# A helical minibinder for a bacterial hydrolase

The target is a bacterial hydrolase, or possibly one domain of it. Its site consists mostly of loops around a short helical stretch, with nonpolar side chains flanked by aspartates and an arginine.

Target sequence: MSTALIIVDIQNDYFKNGRMELVNPDKAATNAAKVLDWFRQNNKENIFHVQHIAADPALGFFLPDTKGAEIHETVQPLENEIMIIKHFPNSFLETDLESKLKEKGITKVIVVGMMTHMCIDATVRAAVDLGYETTLIEDACATRDMSYEGKTVTAEQVHYAFVSALNGMYCDVKSTEDFLQQN

Starting binder, 93 residues: GRAKREVLEQILALLRVLFPAYTKNTISPEVEALALEQFQIYGDLTLQDGTDEQFRELLRKQRDLMARTLAATPYYRADIEAAMAKIEEYLRQ

Folding the sequences together gives this model.
């Protein structure tokens, strides 16, 4: 099987009592855990956990050596699973993610995680540009309300705007249920 | 606006001095804890949905952490005092 799971930034600061709590992060994480469980049963060698660590204090969350930067318990990595540390939205930028994917002969990636409009968007686009067949599990992703010049867009609207932009042209978008039924 | 951006820039300048020491564990545990709290309050200061009074309350928290840092270490005095002065300037408006 030449497919890998990439779990992006499901970390404590995005949850209740975190420094950047998202809208409905637990629902997304529960769905990500279902996809993760499928990979653990069917493709356990190809699981990649991406952890964001702030390289600059301006970020204000995912700070080094904090509980907030730790991977959330719903998708807690096992010892045999691969950890990738990143400092930018794009999970490939200045990381060994691509070299590890190539080493394993991976040609297809399944992406879950947070935030839909930022690290997920950047990572999916980078994966596709690098030649990977890419599937995004949209209900295993979460984001937050956004605003620009007093104009507010809800997390739901942000989520589906970015998901719809990626779907078809860049990647295949599926629900968790569709992924599990098709596999 | 501009005044809000300028005070945030001055605070961030201090935090960028503290951050390498924090990540390298080259300061005392007490100063590390104070630095971490300051990084976290800075994150709160950049929230987009806060009122001006909420912003001012966070600035007072930031200043109080800076004062505690001055008391806890002989280092960084000039950087800390510059940031505190900029906060005081904003709070007088």
């Amino acid at each position: 099987m030449s497919t890998a799971l990439i779990i992006v930034d499901i970390q404590n600061d995005y949850f209740k009592n975190g420094r950047m709590e998202l809208v409905n992060p637990d629902k997304a994480a529960t769905n990500a855990a279902k996809v993760l469980d499928w990979f653990r049963q069917n493709n356990k060698e190809n699981i990649f956990h991406v952890q964001h660590i702030a390289a600059d204090p301006a970020l204000g969350f995912f700070l080094p050596d904090t509980k907030g930067a730790e991977i959330h318990e719903t998708v807690q990595p096992l010892e045999n699973e691969i950890m990738i540390i990143k400092h930018f939205p794009n999970s490939f930028l200045e990381t060994d993610l691509e070299s590890k994917l190539k080493e394993k002969g991976i040609t297809k990636v399944i992406v879950v995680g947070m935030m839909t409009h930022m690290c997920i968007d950047a990572t999916v686009r980078a994966a596709v540009d690098l030649g990977y067949e890419t599937t995004l599990i949209e209900d295993a992703c979460a984001t937050r309300d956004m605003s620009y010049e007093g104009k507010t867009v809800t997390a739901e609207q942000v989520h589906y705007a970015f998901v719809s932009a990626l779907n078809g042209m860049y990647c295949d978008v599926k629900s968790t249920e569709d992924f599990l039924q098709q596999n | 606006g501009r005044a809000k951006r300028e005070v945030l820039e001055q605070i961030l300048a201090l935090l960028r001095v503290l951050f390498p020491a924090y990540t390298k564990n080259t300061i005392s545990p007490e100063v590390e804890a104070l630095a971490l709290e300051q990084f976290q309050i800075y994150g709160d200061l950049t929230l987009q949905d806060g009122t001006d009074e909420q912003f001012r309350e966070l600035l007072r928290k930031q200043r109080d952490l800076m004062a505690r840092t001055l008391a806890a270490t002989p280092y960084y005095r000039a950087d800390i005092e510059a940031a505190m002065a900029k906060i005081e300037e904003y709070l007088r408006q």

Nothing here is measured in a laboratory: all structures and effects on binding are computed predictions.

The binder's first helix lays Leu12, Leu15 and Phe19 across target residues Ala55 to Ala58, while its Arg16 pairs with target Asp56. The second helix covers target Leu63 and reaches target Arg19. Each step makes one or two swaps in the working design, meaning the best binder so far, and is judged against it.

## The two contacting helices

What happens with p.Tyr22Asn in the first helix and p.Leu36Asn in the second? The variant is predicted to bind far worse. In the working design, Tyr22 hydrogen-bonds to the backbone of target Pro64, and Leu36 rests on target Leu63 and Thr66. Short, polar asparagines may supply neither the reach nor the nonpolar surface, but the variant cannot be placed reliably. Both swaps are dropped.

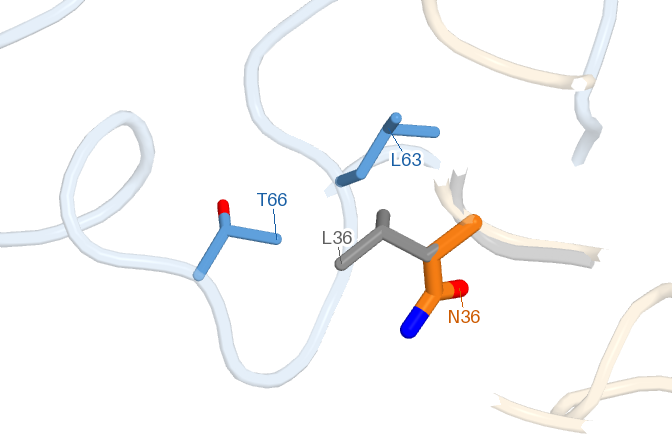
The p.Leu36Asn swap overlaid on the earlier pose, with the old side chain gray, the new one orange, and target Leu63 and Thr66 blue. These views use one predicted model apiece and draw its polar contacts as dashes; only those that persist from model to model count as bonds in the text.

How does p.Gln40Glu, in the second helix, fare? Predicted binding is about the same, so Gln40 stays. Either residue lies against target Arg19 and hydrogen-bonds to it through the binder's backbone, which may explain why the charge matters little. Binder Leu47 gains contact with target Gly60, without evident benefit.

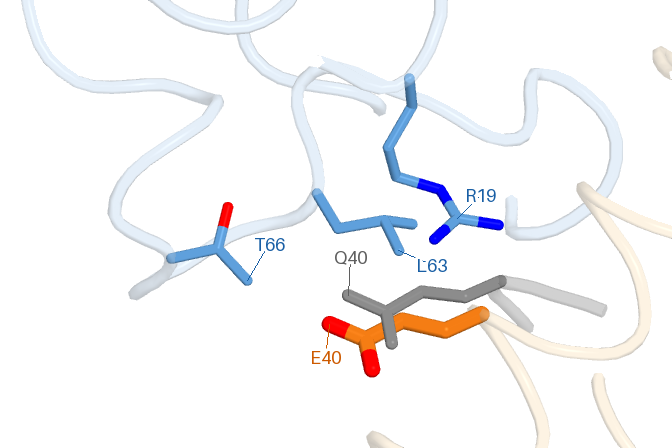
The p.Gln40Glu swap beside target Arg19, Leu63 and Thr66.

What do p.Glu32Lys and p.Ile41Thr do in the same helix? Their predicted effect is positive, and both enter the working design. Glu32 has no steady partner, whereas Lys32 forms a salt bridge with target Asp65. Position 41 makes no lasting contact either way, and binder Tyr42 loses its hold on target Ala58. Turning a like charge into an opposite one is the plausible cause, although the swaps are not tested separately.

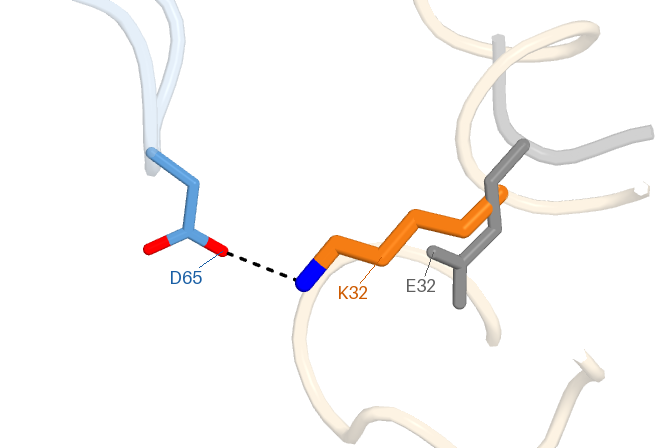
The p.Glu32Lys swap with target Asp65.

What follows from p.Phe19Tyr and p.Tyr22Phe in the first helix? The binder is predicted to bind more weakly, and neither is kept. Tyr19 retains the phenylalanine's contacts with target Ala55, Asp56, Pro57 and Pro64, and adds packing and a hydrogen bond at the backbone of target Ala54. Phe22 still touches target Pro64 but lacks the hydroxyl that bonds to its backbone. The new bond may not repay the lost one.

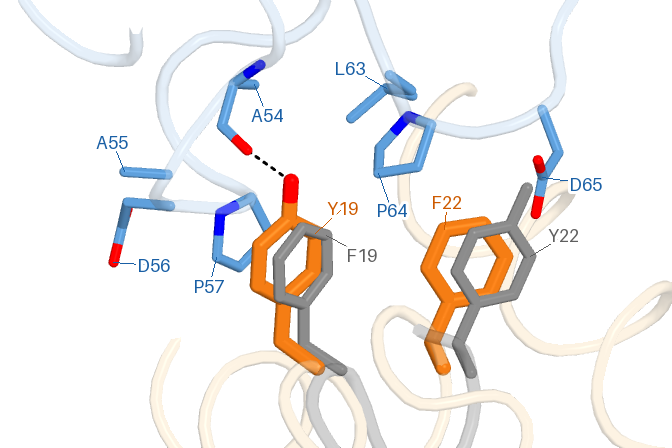
The p.Phe19Tyr and p.Tyr22Phe swaps among target Ala54 to Pro57 and Leu63 to Asp65.

## Around the target's charged residues

How does p.Gln40Asp compare? It is predicted to bind far more weakly and is discarded. Asp40 keeps the glutamine's backbone hydrogen bond and packing with target Arg19, and even adds a salt bridge to it. The contacts do not explain the loss. Since glutamate is tolerated, aspartate's shorter side chain or poorer fit in a helix is a likelier cause than charge.

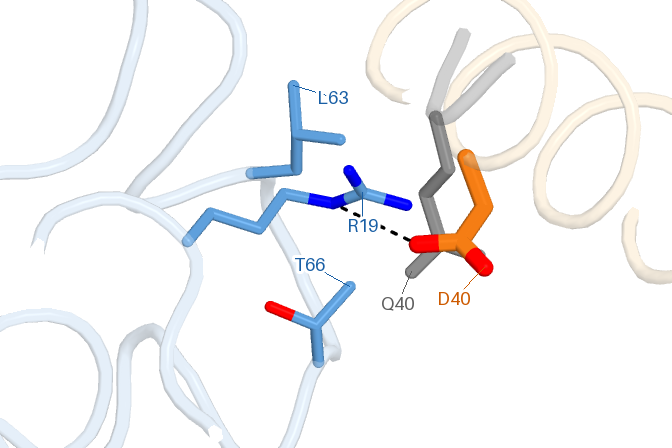
The p.Gln40Asp swap beside target Arg19, Leu63 and Thr66.

What about p.Arg16Tyr with p.Lys32Arg? The predicted effect is negative, so the working design stands. Arg32 preserves the salt bridge to target Asp65. Tyr16 still lies on target Pro57, but replaces the arginine's salt bridge to target Asp56 with a hydrogen bond and packing. That acidic residue may prefer a charged partner, though either swap could contribute.

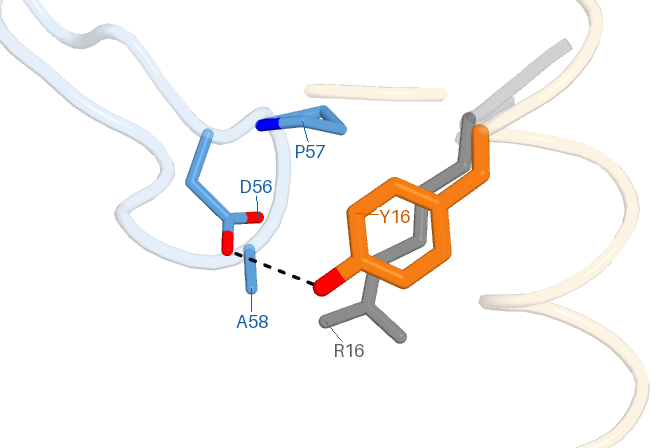
The p.Arg16Tyr swap with target Asp56, Pro57 and Ala58.

What does p.Gln40Trp do? Its predicted effect is roughly neutral, and it is not retained. The large ring lies against target Arg19 as glutamine does, and the backbone hydrogen bond persists. This position apparently has room for bulk without rewarding bulk alone.

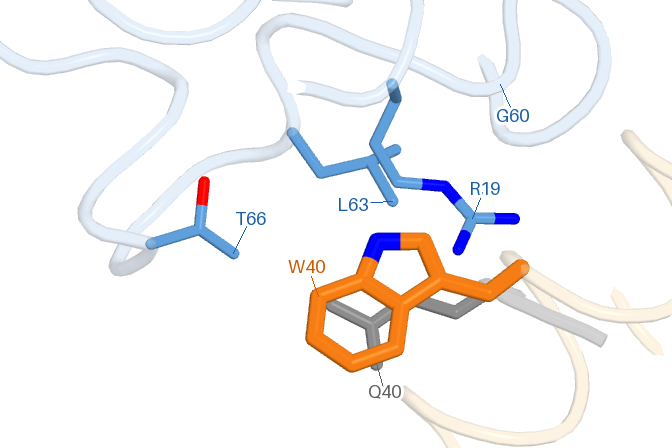
The p.Gln40Trp swap near target Arg19, Gly60, Leu63 and Thr66.

## The target's prolines and arginine

How do p.Leu15Phe and p.Tyr22Trp fare together? The pair is predicted to bind much worse and is set aside. Binder Leu15 normally sits on target Pro57, and Tyr22 both touches and hydrogen-bonds to target Pro64. Larger side chains may crowd these prolines, but the variant has no dependable pose to confirm it.

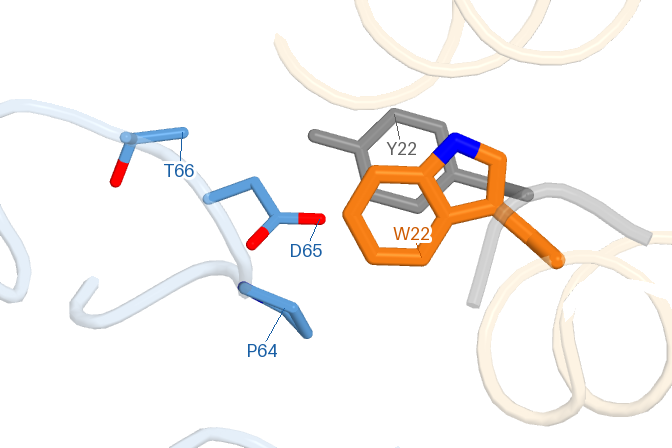
The p.Tyr22Trp swap with target Pro64, Asp65 and Thr66.

What comes of p.Leu15Val with p.Asp44Gln? This variant is predicted to bind worse, and both swaps are dropped. Val15 still meets target Pro57. In the second helix, Asp44's salt bridge to target Arg19 gives way to a glancing contact, while binder Gln40 exchanges its backbone hydrogen bond to that arginine for another hydrogen bond. The lost charge pairing probably contributes.

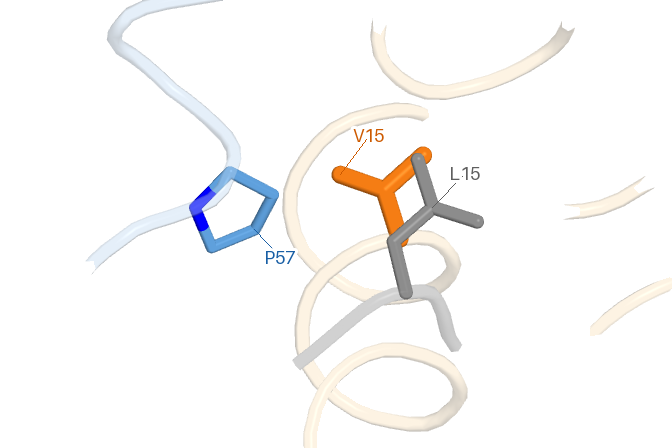
The p.Leu15Val swap against target Pro57.

What is the effect of p.Gln40Tyr with p.Tyr75Glu? The result is predicted to bind more tightly and becomes the working design. Tyr40 keeps the backbone hydrogen bond and packing with target Arg19 and also reaches target Leu63, a nonpolar surface suited to a ring. Binder position 75, in a loop, has no steady target contact before or after. The added packing is a plausible reason, but the credit belongs to the pair.

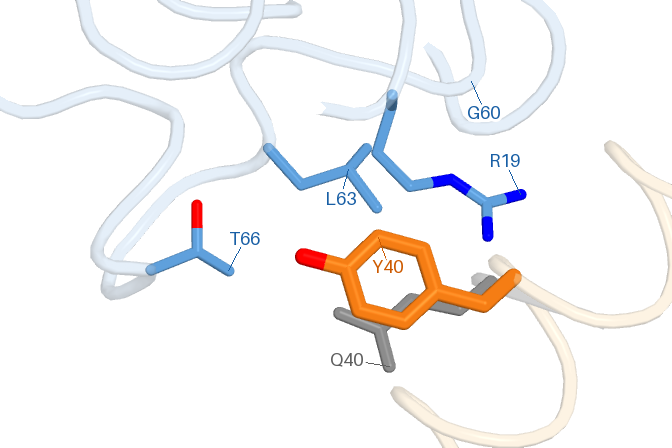
The p.Gln40Tyr swap near target Arg19, Gly60, Leu63 and Thr66.

## The second helix and the scaffold

How does the binder respond to p.Tyr42Asp and p.Gly43Glu? The predicted effect is strongly negative, and neither is carried forward. In the working design, Tyr42 touches target Ala58, a contact that comes and goes among variants, and Gly43 only grazes target Arg19. No reliable pose emerges afterward. Losing the ring, crowding the glycine's space or clustering acids beside binder Asp44 could each be responsible.

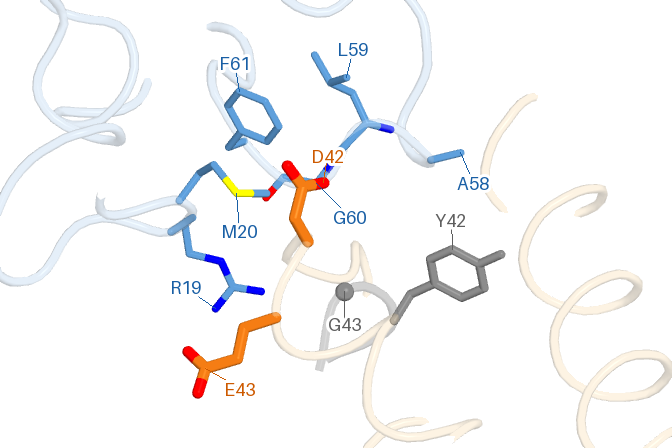
The p.Tyr42Asp and p.Gly43Glu swaps overlaid on the earlier pose, with target Arg19, Met20 and Ala58 to Phe61.

What happens with p.Leu70Met, in the third helix? Predicted binding is essentially unchanged, and Leu70 stays. Neither side chain steadily touches the target, and the scaffold presumably accepts either nonpolar residue.

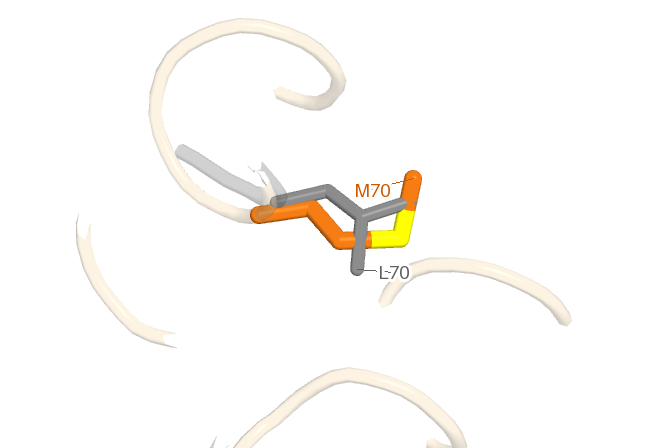
The p.Leu70Met swap, with no target residue close enough to draw.

## The proline contacts and the interface edges

What do p.Leu15Ile and p.Tyr22Arg bring? The variant is predicted to bind far more weakly and is discarded. Its placement is too uncertain to say what replaces the contacts of Leu15 with target Pro57 and Tyr22 with target Pro64. A flexible, charged arginine may substitute poorly for the ring, and isoleucine's branching may also matter.

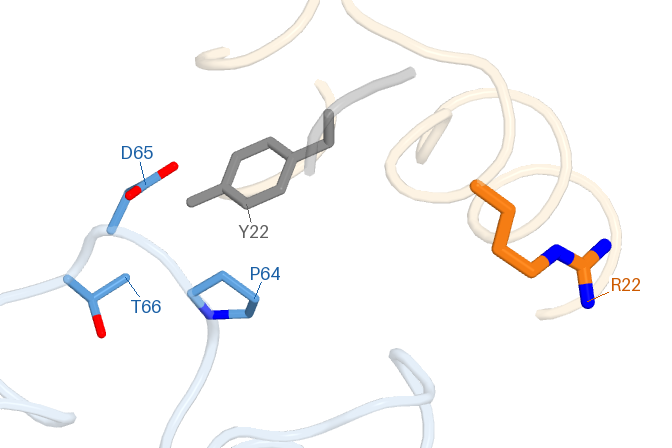
The p.Tyr22Arg swap overlaid on the earlier pose, with target Pro64, Asp65 and Thr66.

And p.Leu15Asp with p.Tyr22Met? Their predicted effect is negative, leaving the working design as it is. Asp15 still touches target Pro57 and Met22 still touches target Pro64, but the tyrosine's hydrogen bond is gone. That loss, or placing a charge against nonpolar proline, could account for the decline.

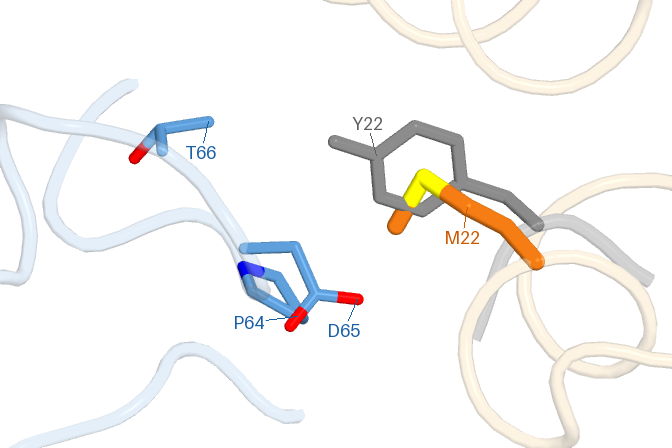
The p.Tyr22Met swap with target Pro64, Asp65 and Thr66.

How does p.Gly50Pro, in the loop after the second helix, fare? It is predicted to bind better and joins the working design. Neither residue makes steady target contact, but nearby binder Leu47 now settles against target Met20 and Gly60. Proline restricts the backbone, so a stiffer loop may hold that leucine in place.

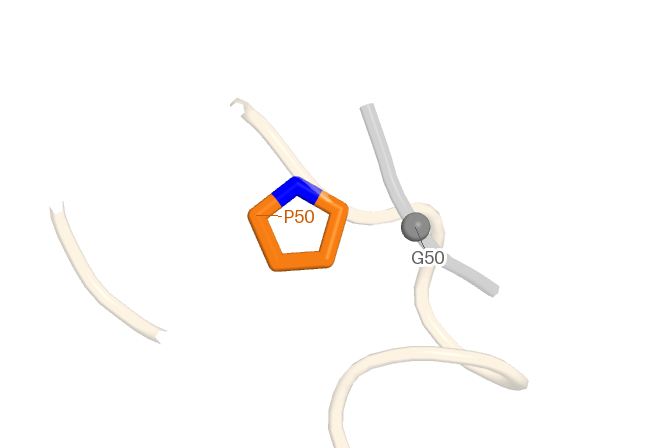
The p.Gly50Pro swap, with no target residue close enough to draw.

What follows from p.Asp44Trp? The binder is predicted to bind more weakly, so Asp44 stays. Tryptophan merely brushes target Arg19, where aspartate forms a salt bridge. Binder Leu47 gains contact with target Phe61, while binder Lys32 loses its packing against target Asp65. As with glutamine here, the result suggests that the negative charge matters.

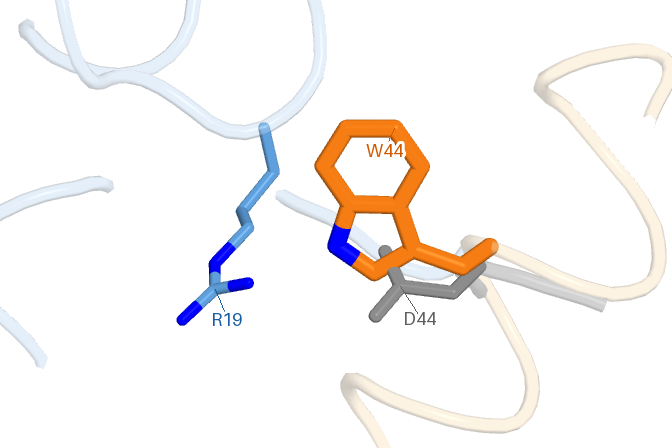
The p.Asp44Trp swap beside target Arg19.

What comes of p.Phe19Val with p.Tyr22His? The predicted effect is large and negative, and both are dropped. Binder Phe19 spans target Ala55 to Pro57 and Pro64, with Tyr22 bonding to the backbone of that last proline. Smaller replacements may fall short of these partners, though the variant gives no trustworthy pose.

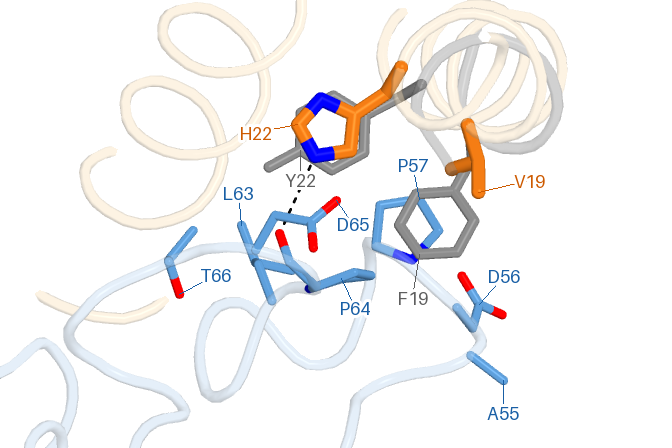
The p.Phe19Val and p.Tyr22His swaps among target Ala55 to Pro57 and Leu63 to Thr66.

## The whole interface

The best design overall carries p.Glu32Lys, p.Gln40Tyr, p.Ile41Thr, p.Gly50Pro and p.Tyr75Glu. It is predicted to bind far better than the start, with a confidently modelled interface.

Final sequence: GRAKREVLEQILALLRVLFPAYTKNTISPEVKALALEQFYTYGDLTLQDPTDEQFRELLRKQRDLMARTLAATPEYRADIEAAMAKIEEYLRQ

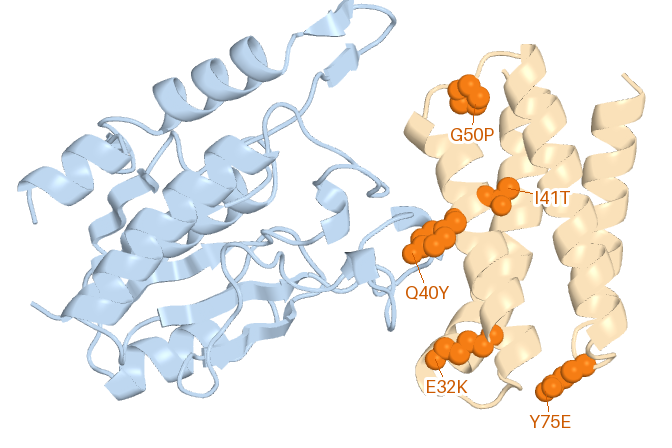
The final complex, with the target pale blue, the binder pale orange and side chains that differ from the start as orange spheres.

The predictions favor a nonpolar center, with binder Leu12, Leu15, Phe19, Phe39 and Tyr42 covering the patch around target Pro57 and Ala58. Binder Tyr22 offers both a ring and a hydroxyl to target Pro64. Every variant replacing it is predicted to bind worse, although each also carries another swap.

Around that center, the predictions favor complementary charges: binder Arg16 for target Asp56, Lys32 for target Asp65, and Asp44 for target Arg19. They also favor designs with tyrosine at binder position 40, reaching target Leu63, and proline at 50, which seems to support Leu47. They argue against aspartate at 40, neutral replacements at 44, acids at 42 and 43 together, and shrinking the side chains at 19 and 22 together.